Scientist: Our target is a Brucella anthropi protein containing a minor tail protein gp31 C-terminal domain; the sequence may cover just one domain. The site includes its last strand and nearby loops.

The target sequence is MADDPKMDGYIPLQQVIDTDQDESSRRIRDMPYGKRKEEIQFSTLVLTFDETGTGFESPALVVVLTNTGYAEVNIYGHTLEGQFVLKSAIPSVLQPGETASVSVAFKPTTIGPRTGSLYIDTGDAAGDELVQLIGLAVAGDLGIPATDSIQAILKMTQSDYNALTVKDAQTLYIIVG

The starting 64-residue minibinder is GNEYEVKTYYASKDGKQYLSIRLTVKNPNGKINTYYFPVELVKEIQTIRLIHGDFETEITARKQ

A model of the two together, with the target as the first chain:
């Protein structure tokens, strides 16, 4: 546990005791002991998206960033990898205790399991910086092939369905009303 | 007869909201087919019925 007393987020009690020889140490008496200077925590390190058709976009999921340190934390940028899109802005700075909600959606172009990541560049701040992104892409909009059990698929209103003189047992009817 | 499983997922495309439906059908001989089809959600509360032979189910979805 013995760290450089100047360092990057943690202020040990011993640093407070030795304050008379360091100008920055005069401020230590007002600081919340046991906190890192700059620290970001994420509400989750993984976002797992529902099955999403290629060419479609899922509902967004949220990771909440919190500055759990005692000084402001700058965010210098981000990198989003994979078939995912940002749905919110990412702030350039978080003050102590401040939060930001970062929204991501899954927007696949390729069928199958998909992974990605969102990296938040918090500089030298302690804590979290990476969220894993996980989704499963499925066929988005098929011209629906005939099969052994379903030989046609028809969308219609309830009124149109009721008006059918013959209802085919080999057809899947999708009634939207 | 057939066994049916229905799962649903919200999705969007070009500013429109959809309920994507996955229908899995297991034939009596054990063959499994999976179908995916989107249904646009136009109403605040949208009712969708699926009917295939004697199988019938109803899905109610609220726009997000």

Colleague: All the structures and binding outcomes here are computed rather than measured. Each mutant carries substitutions in the binder and is compared with its parent, the current lead.

Scientist: Take K13→L/G53→M. K13 rests against target F56, and G53, in a loop, grazes target A169. What happens?

Colleague: It comes out far behind in the prediction, with no reliable binding arrangement. Either substitution could be responsible.

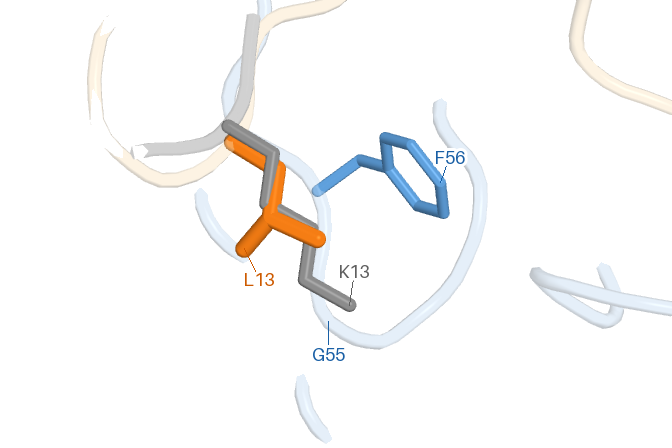
K13→L beside target G55 and F56, with the old side chain gray, the new one orange and target residues blue. In every panel, a dashed line is a polar contact in that particular model; only those that persist from model to model count as bonds in the text.

Scientist: What about Y35→I/F37→Y in strand 3? Y35 hydrogen-bonds to target T147 and touches I150, while F37 lies against target L172 and I174.

Colleague: That is a predicted gain and becomes the current lead. I35 contacts target T147, I150 and I153, and Y37 meets target I153, K155 and I174. Nonpolar packing may outweigh the lost hydrogen bond, though this pair cannot apportion credit.

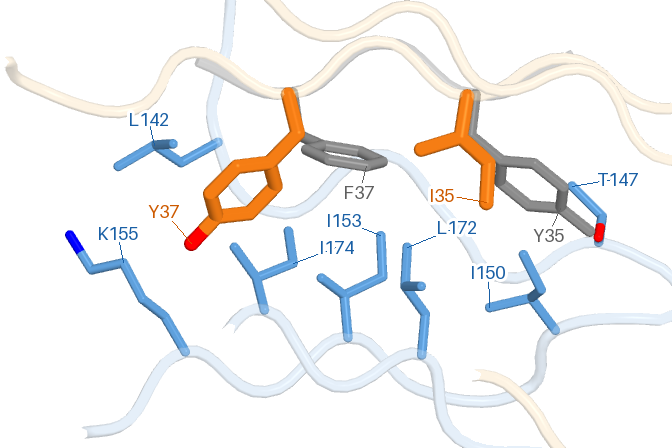
Y35→I/F37→Y among target T147, I150, I153, K155, L172 and I174.

Scientist: And R22→E/N27→D/Y36→M? R22 forms a salt bridge with target E51, N27 skims target S149, and Y36 leans on target V138.

Colleague: The prediction is about level, so the current lead stays. M36 still touches target V138, while E22 puts a negative charge near target E51 and binder I35 loses target I150. Those contacts don't explain the tolerance.

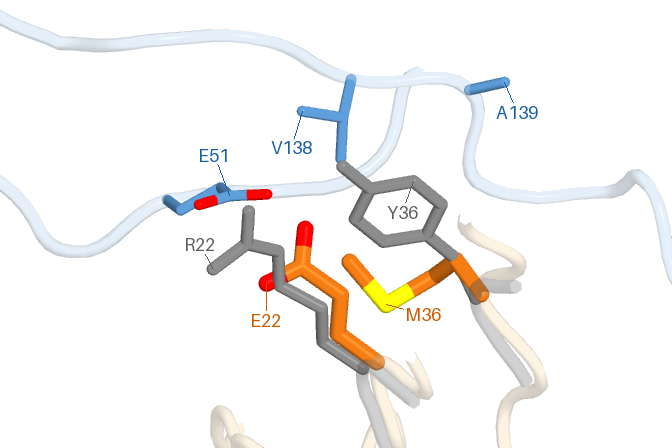
Y36→M and R22→E near target E51, V138 and A139.

Scientist: How does K13→R/I48→K fare? K13 now touches target G55 and F56; I48, in strand 4, scarcely reaches target I174 and I175.

Colleague: It is expected to reduce affinity sharply, and no convincing complex emerges. Arginine's broader tip or the new charge beside nonpolar residues might be to blame.

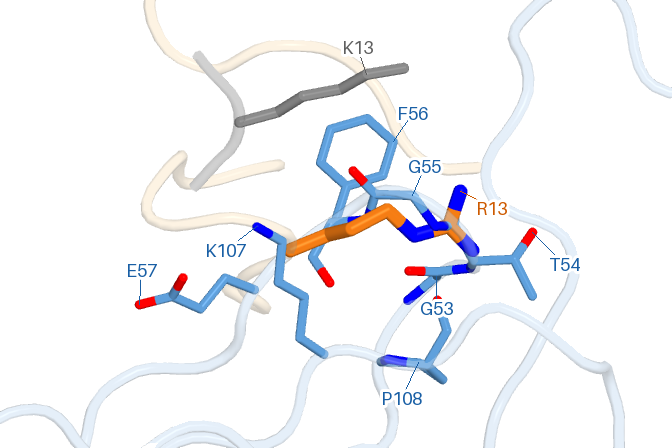
K13→R overlaid on the earlier design's pose, near target G55, F56 and E57.

Scientist: In strand 1, Y9 sits against target D50 and E51. What does Y9→F do?

Colleague: It is predicted to be helpful and is carried forward. F9 keeps both contacts, though binder H52 loses target Q170. The ring seems sufficient, and dropping the hydroxyl may lower the cost of shedding water.

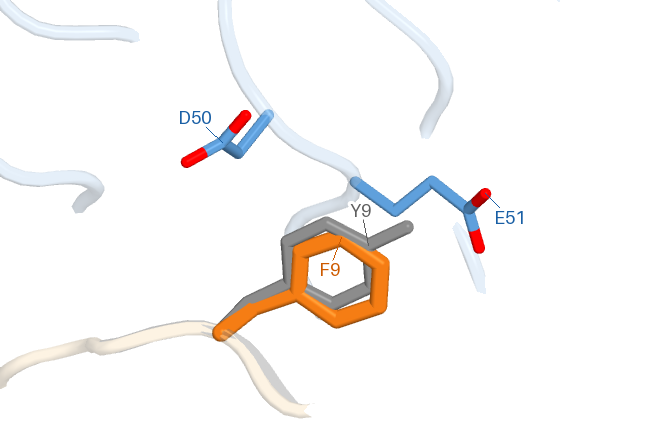
Y9→F beside target D50 and E51.

Scientist: Consider Y36→R/I51→V/G53→I. Here Y36 hydrogen-bonds to target E51 and touches V138. I51 contacts target Y161 and I175 and pairs its backbone with Y173, while G53 just brushes target A169.

Colleague: This mutant comes out ahead in the prediction and becomes the current lead. R36 forms a salt bridge with target E51 while keeping V138, V51 preserves its position's contacts, and I53 settles against target A169. Binder Y4 and F55 gain contacts, while binder L23, N27 and K31 lose some. Charge pairing and added packing are plausible contributors, but neither is isolated.

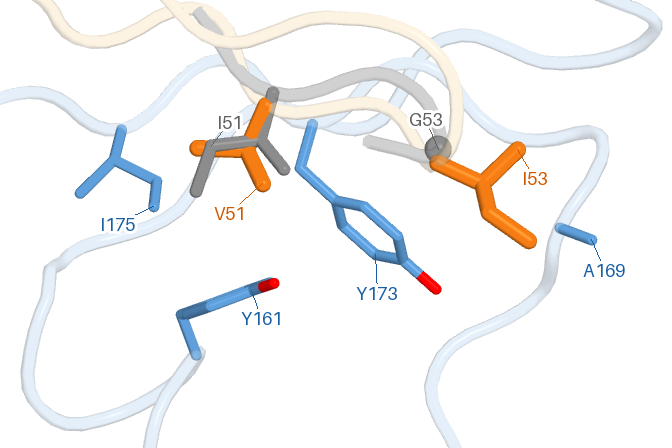
I51→V and G53→I with target Y161, A169, Y173 and I175.

Scientist: What of A11→Y/L23→F/V51→I? A11 touches target F56, L23 hardly reaches target I150 and L172, and V51 meets target Y161, Y173 and I175.

Colleague: That is a predicted loss. Y11 adds target T52 and G53, F23 engages target I150 and L172, and I51 keeps the same partners. However, binder N2 and Y4 lose hydrogen bonds to target S149. The larger side chains may nudge the binder out of place.

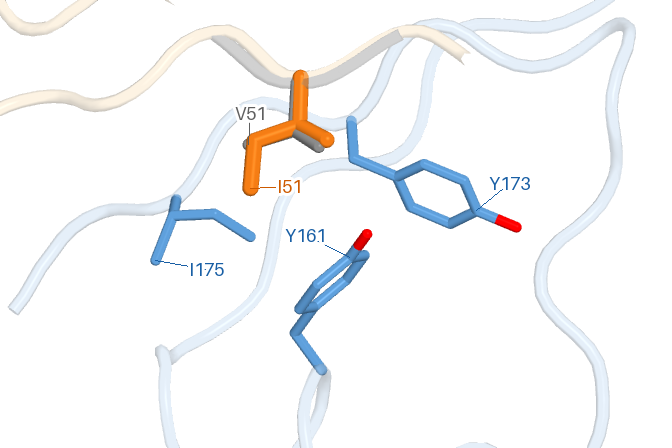
V51→I beside target Y161, Y173 and I175.

Scientist: And A11→S alone, where alanine meets target F56?

Colleague: It is predicted to be very harmful, leaving the binder without a dependable placement. A hydroxyl probably suits that aromatic surface poorly compared with alanine's methyl group.

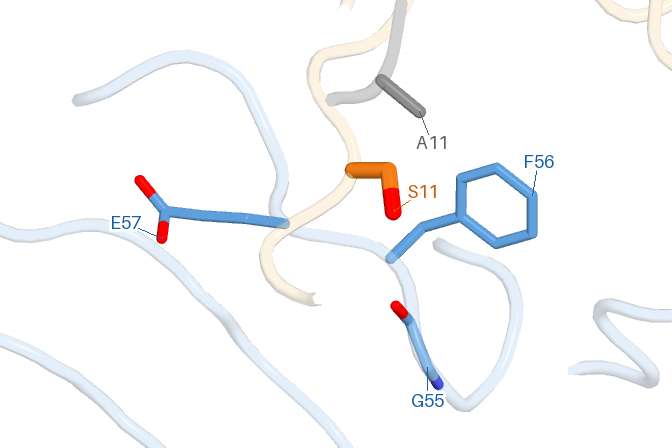
A11→S overlaid on the earlier design's pose, with target G55, F56 and E57.

Scientist: I35 now lies against target P145, T147 and I150. What happens with I35→Y?

Colleague: The mutant falls far behind in the prediction. Tyrosine regains its hydrogen bond to target T147 and adds target I144 and I153, while binder K43 loses packing against target G177. The extra contacts don't explain the loss; perhaps the ring fits only with strain. In this background, isoleucine itself is favored.

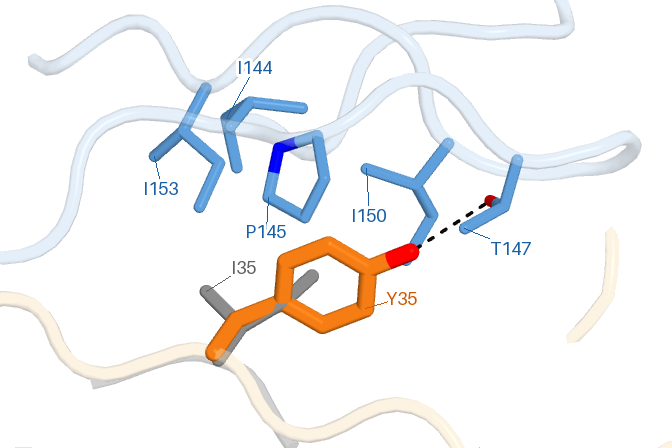
I35→Y among target I144, P145, T147, I150 and I153.

Scientist: How about K13→W, replacing the lysine against target G55 and F56?

Colleague: A large predicted loss follows. W13 finds no stable contact, the binder shifts, and its F9, Y10 and A11 lose target D50, P59 and F56, respectively. The bulky ring probably cannot sit where the slender lysine does.

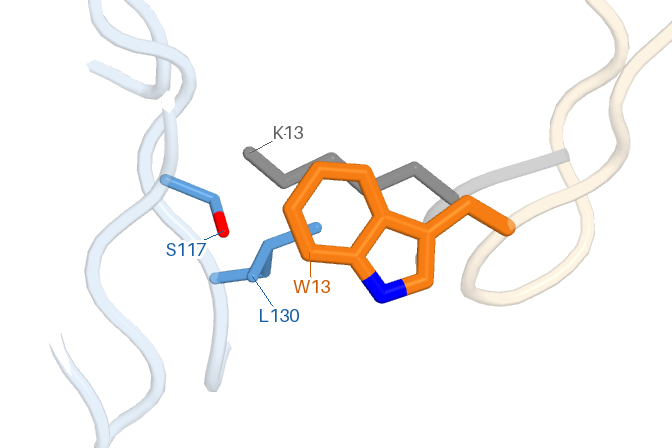
K13→W with the old binder overlaid on the new pose, showing target S117 and L130.

Scientist: In strand 2, R22 pairs with target E51, and L23 grazes target I150 and L172. What does R22→Q/L23→V give?

Colleague: It is expected to reduce affinity greatly. The salt bridge disappears, V23 only skims target L172, and binder K43 and Q46 lose contacts at the target's C-terminus. Since the earlier mutant containing R22→E comes out level, the salt bridge alone is a doubtful explanation. Shortening L23 may matter too.

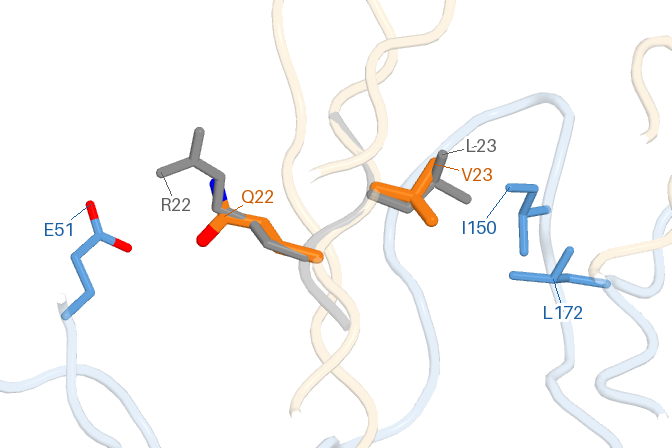
R22→Q/L23→V near target E51, I150 and L172.

Scientist: S12 hydrogen-bonds to the backbone of target E57 through both its backbone and its side chain. And S12→Q?

Colleague: It is predicted to be harmless but no improvement, so serine stays. Q12 retains just the backbone bond, suggesting that the hydroxyl is dispensable.

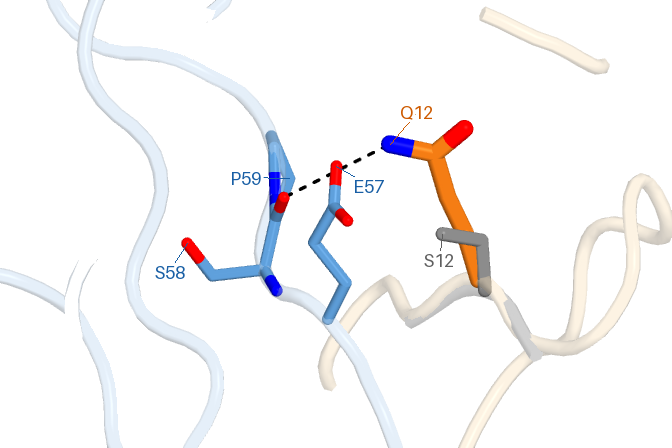
S12→Q beside target E57, S58 and P59.

Scientist: Then S12→W/I53→Y, changing that same serine and the isoleucine against target A169?

Colleague: That comes out behind in the prediction. W12 keeps the backbone bond and lies along target E57, S58 and P59, and Y53 still meets target A169. But binder Y4 loses target S149, and binder F55 loses target L172. Accommodating either ring may disturb the fit elsewhere.

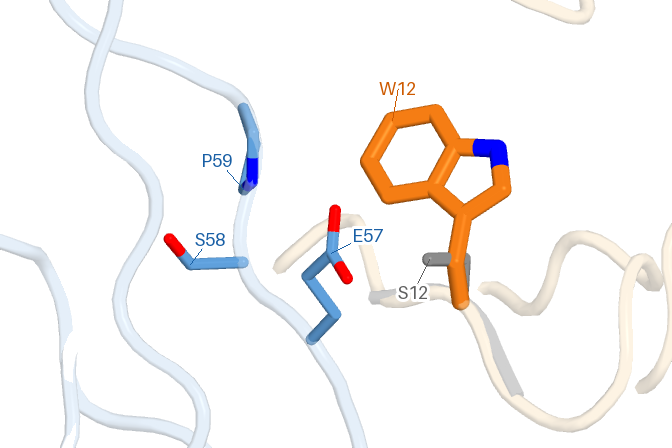
S12→W alongside target E57, S58 and P59.

Scientist: What about R49→V/V51→F in strand 4? Their backbones pair with target I175 and Y173, respectively. R49 also hydrogen-bonds to target Q158, and V51 nestles against target Y161 and I175.

Colleague: The predicted loss is large, with no trustworthy docking. Valine cannot make arginine's side-chain bond, and phenylalanine may crowd target Y161; either could unsettle the strand pairing.

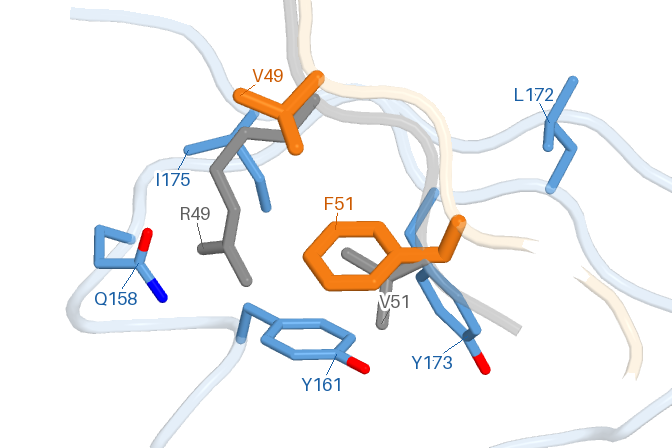
R49→V/V51→F with target Q158, Y161, L172, Y173 and I175.

Scientist: Between them, L50 rests on target I174. How does L50→N fare?

Colleague: It is predicted to be severely harmful, and the binder's position becomes uncertain. A polar amide is probably a poor substitute for leucine against this hydrophobic strand.

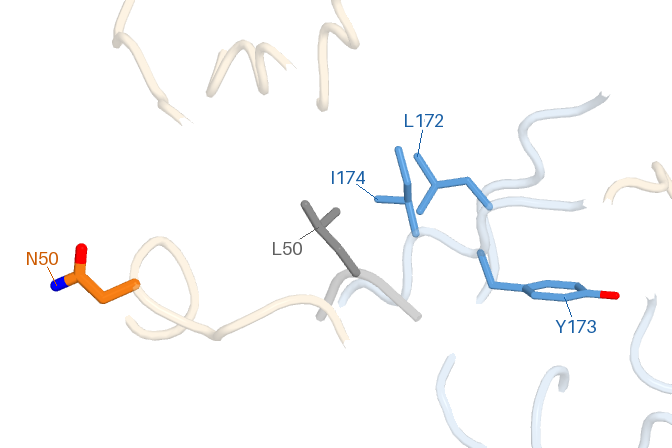
L50→N overlaid on the earlier design's pose, with target L172, Y173 and I174.

Scientist: And I35→E, where isoleucine contacts target P145, T147 and I150?

Colleague: The prediction puts it far behind. E35 instead touches target L142, P145 and A146, hydrogen-bonding to the A146 backbone, while binder Y37 loses target K155. That bond probably cannot repay losing target I150 and placing a charge among nonpolar residues.

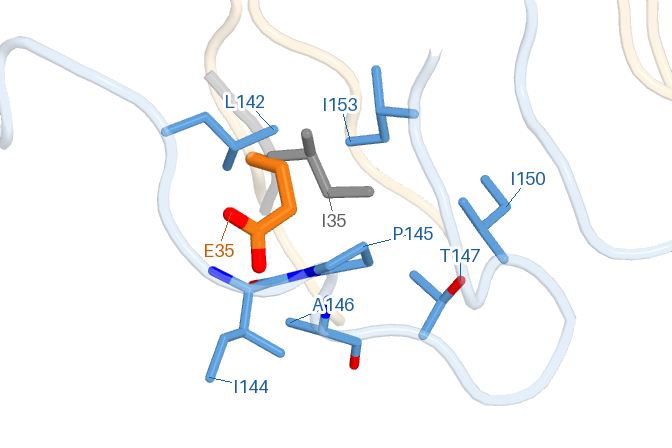
I35→E among target L142, P145, A146, T147 and I150.

Scientist: Which design is best overall?

Colleague: The one carrying Y9→F/Y35→I/Y36→R/F37→Y/I51→V/G53→I. It comes out far ahead of the start in the prediction, with a confidently modelled interface.

Its sequence is GNEYEVKTFYASKDGKQYLSIRLTVKNPNGKINTIRYPVELVKEIQTIRLVHIDFETEITARKQ

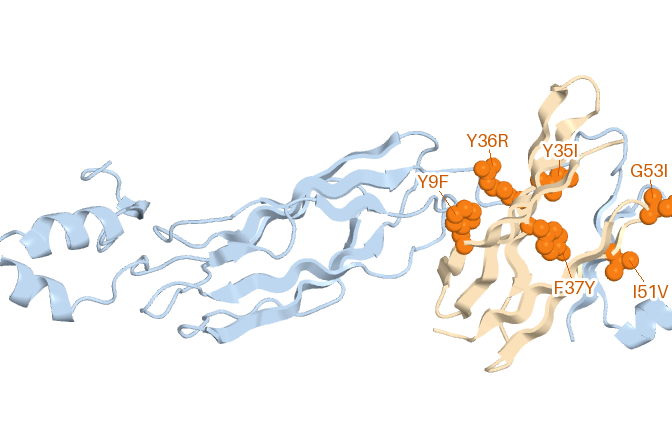
The final complex, with the target pale blue, the binder pale orange and side chains differing from the start as orange spheres.

Scientist: So what does this target want from a binder?

Colleague: The predictions favor backbone pairing supported by well-fitted nonpolar side chains. Binder T47, R49 and V51 pair with the target's C-terminal stretch. Keep leucine at binder position 50 against target I174, and isoleucine rather than tyrosine or glutamate at 35 against target I150. Binder R36 near target E51, along with binder Y37, V51 and I53, is favored too, though the evidence for each comes only from combinations.

Along the target loop around F56, the predictions favor a binder with phenylalanine at 9, alanine at 11 and lysine at 13, while either serine or glutamine supplies the backbone bond at 12. They argue against polar replacements at 11, 35 and 50, and against adding large rings merely to touch more surface, since a local contact can come at the expense of others across the interface.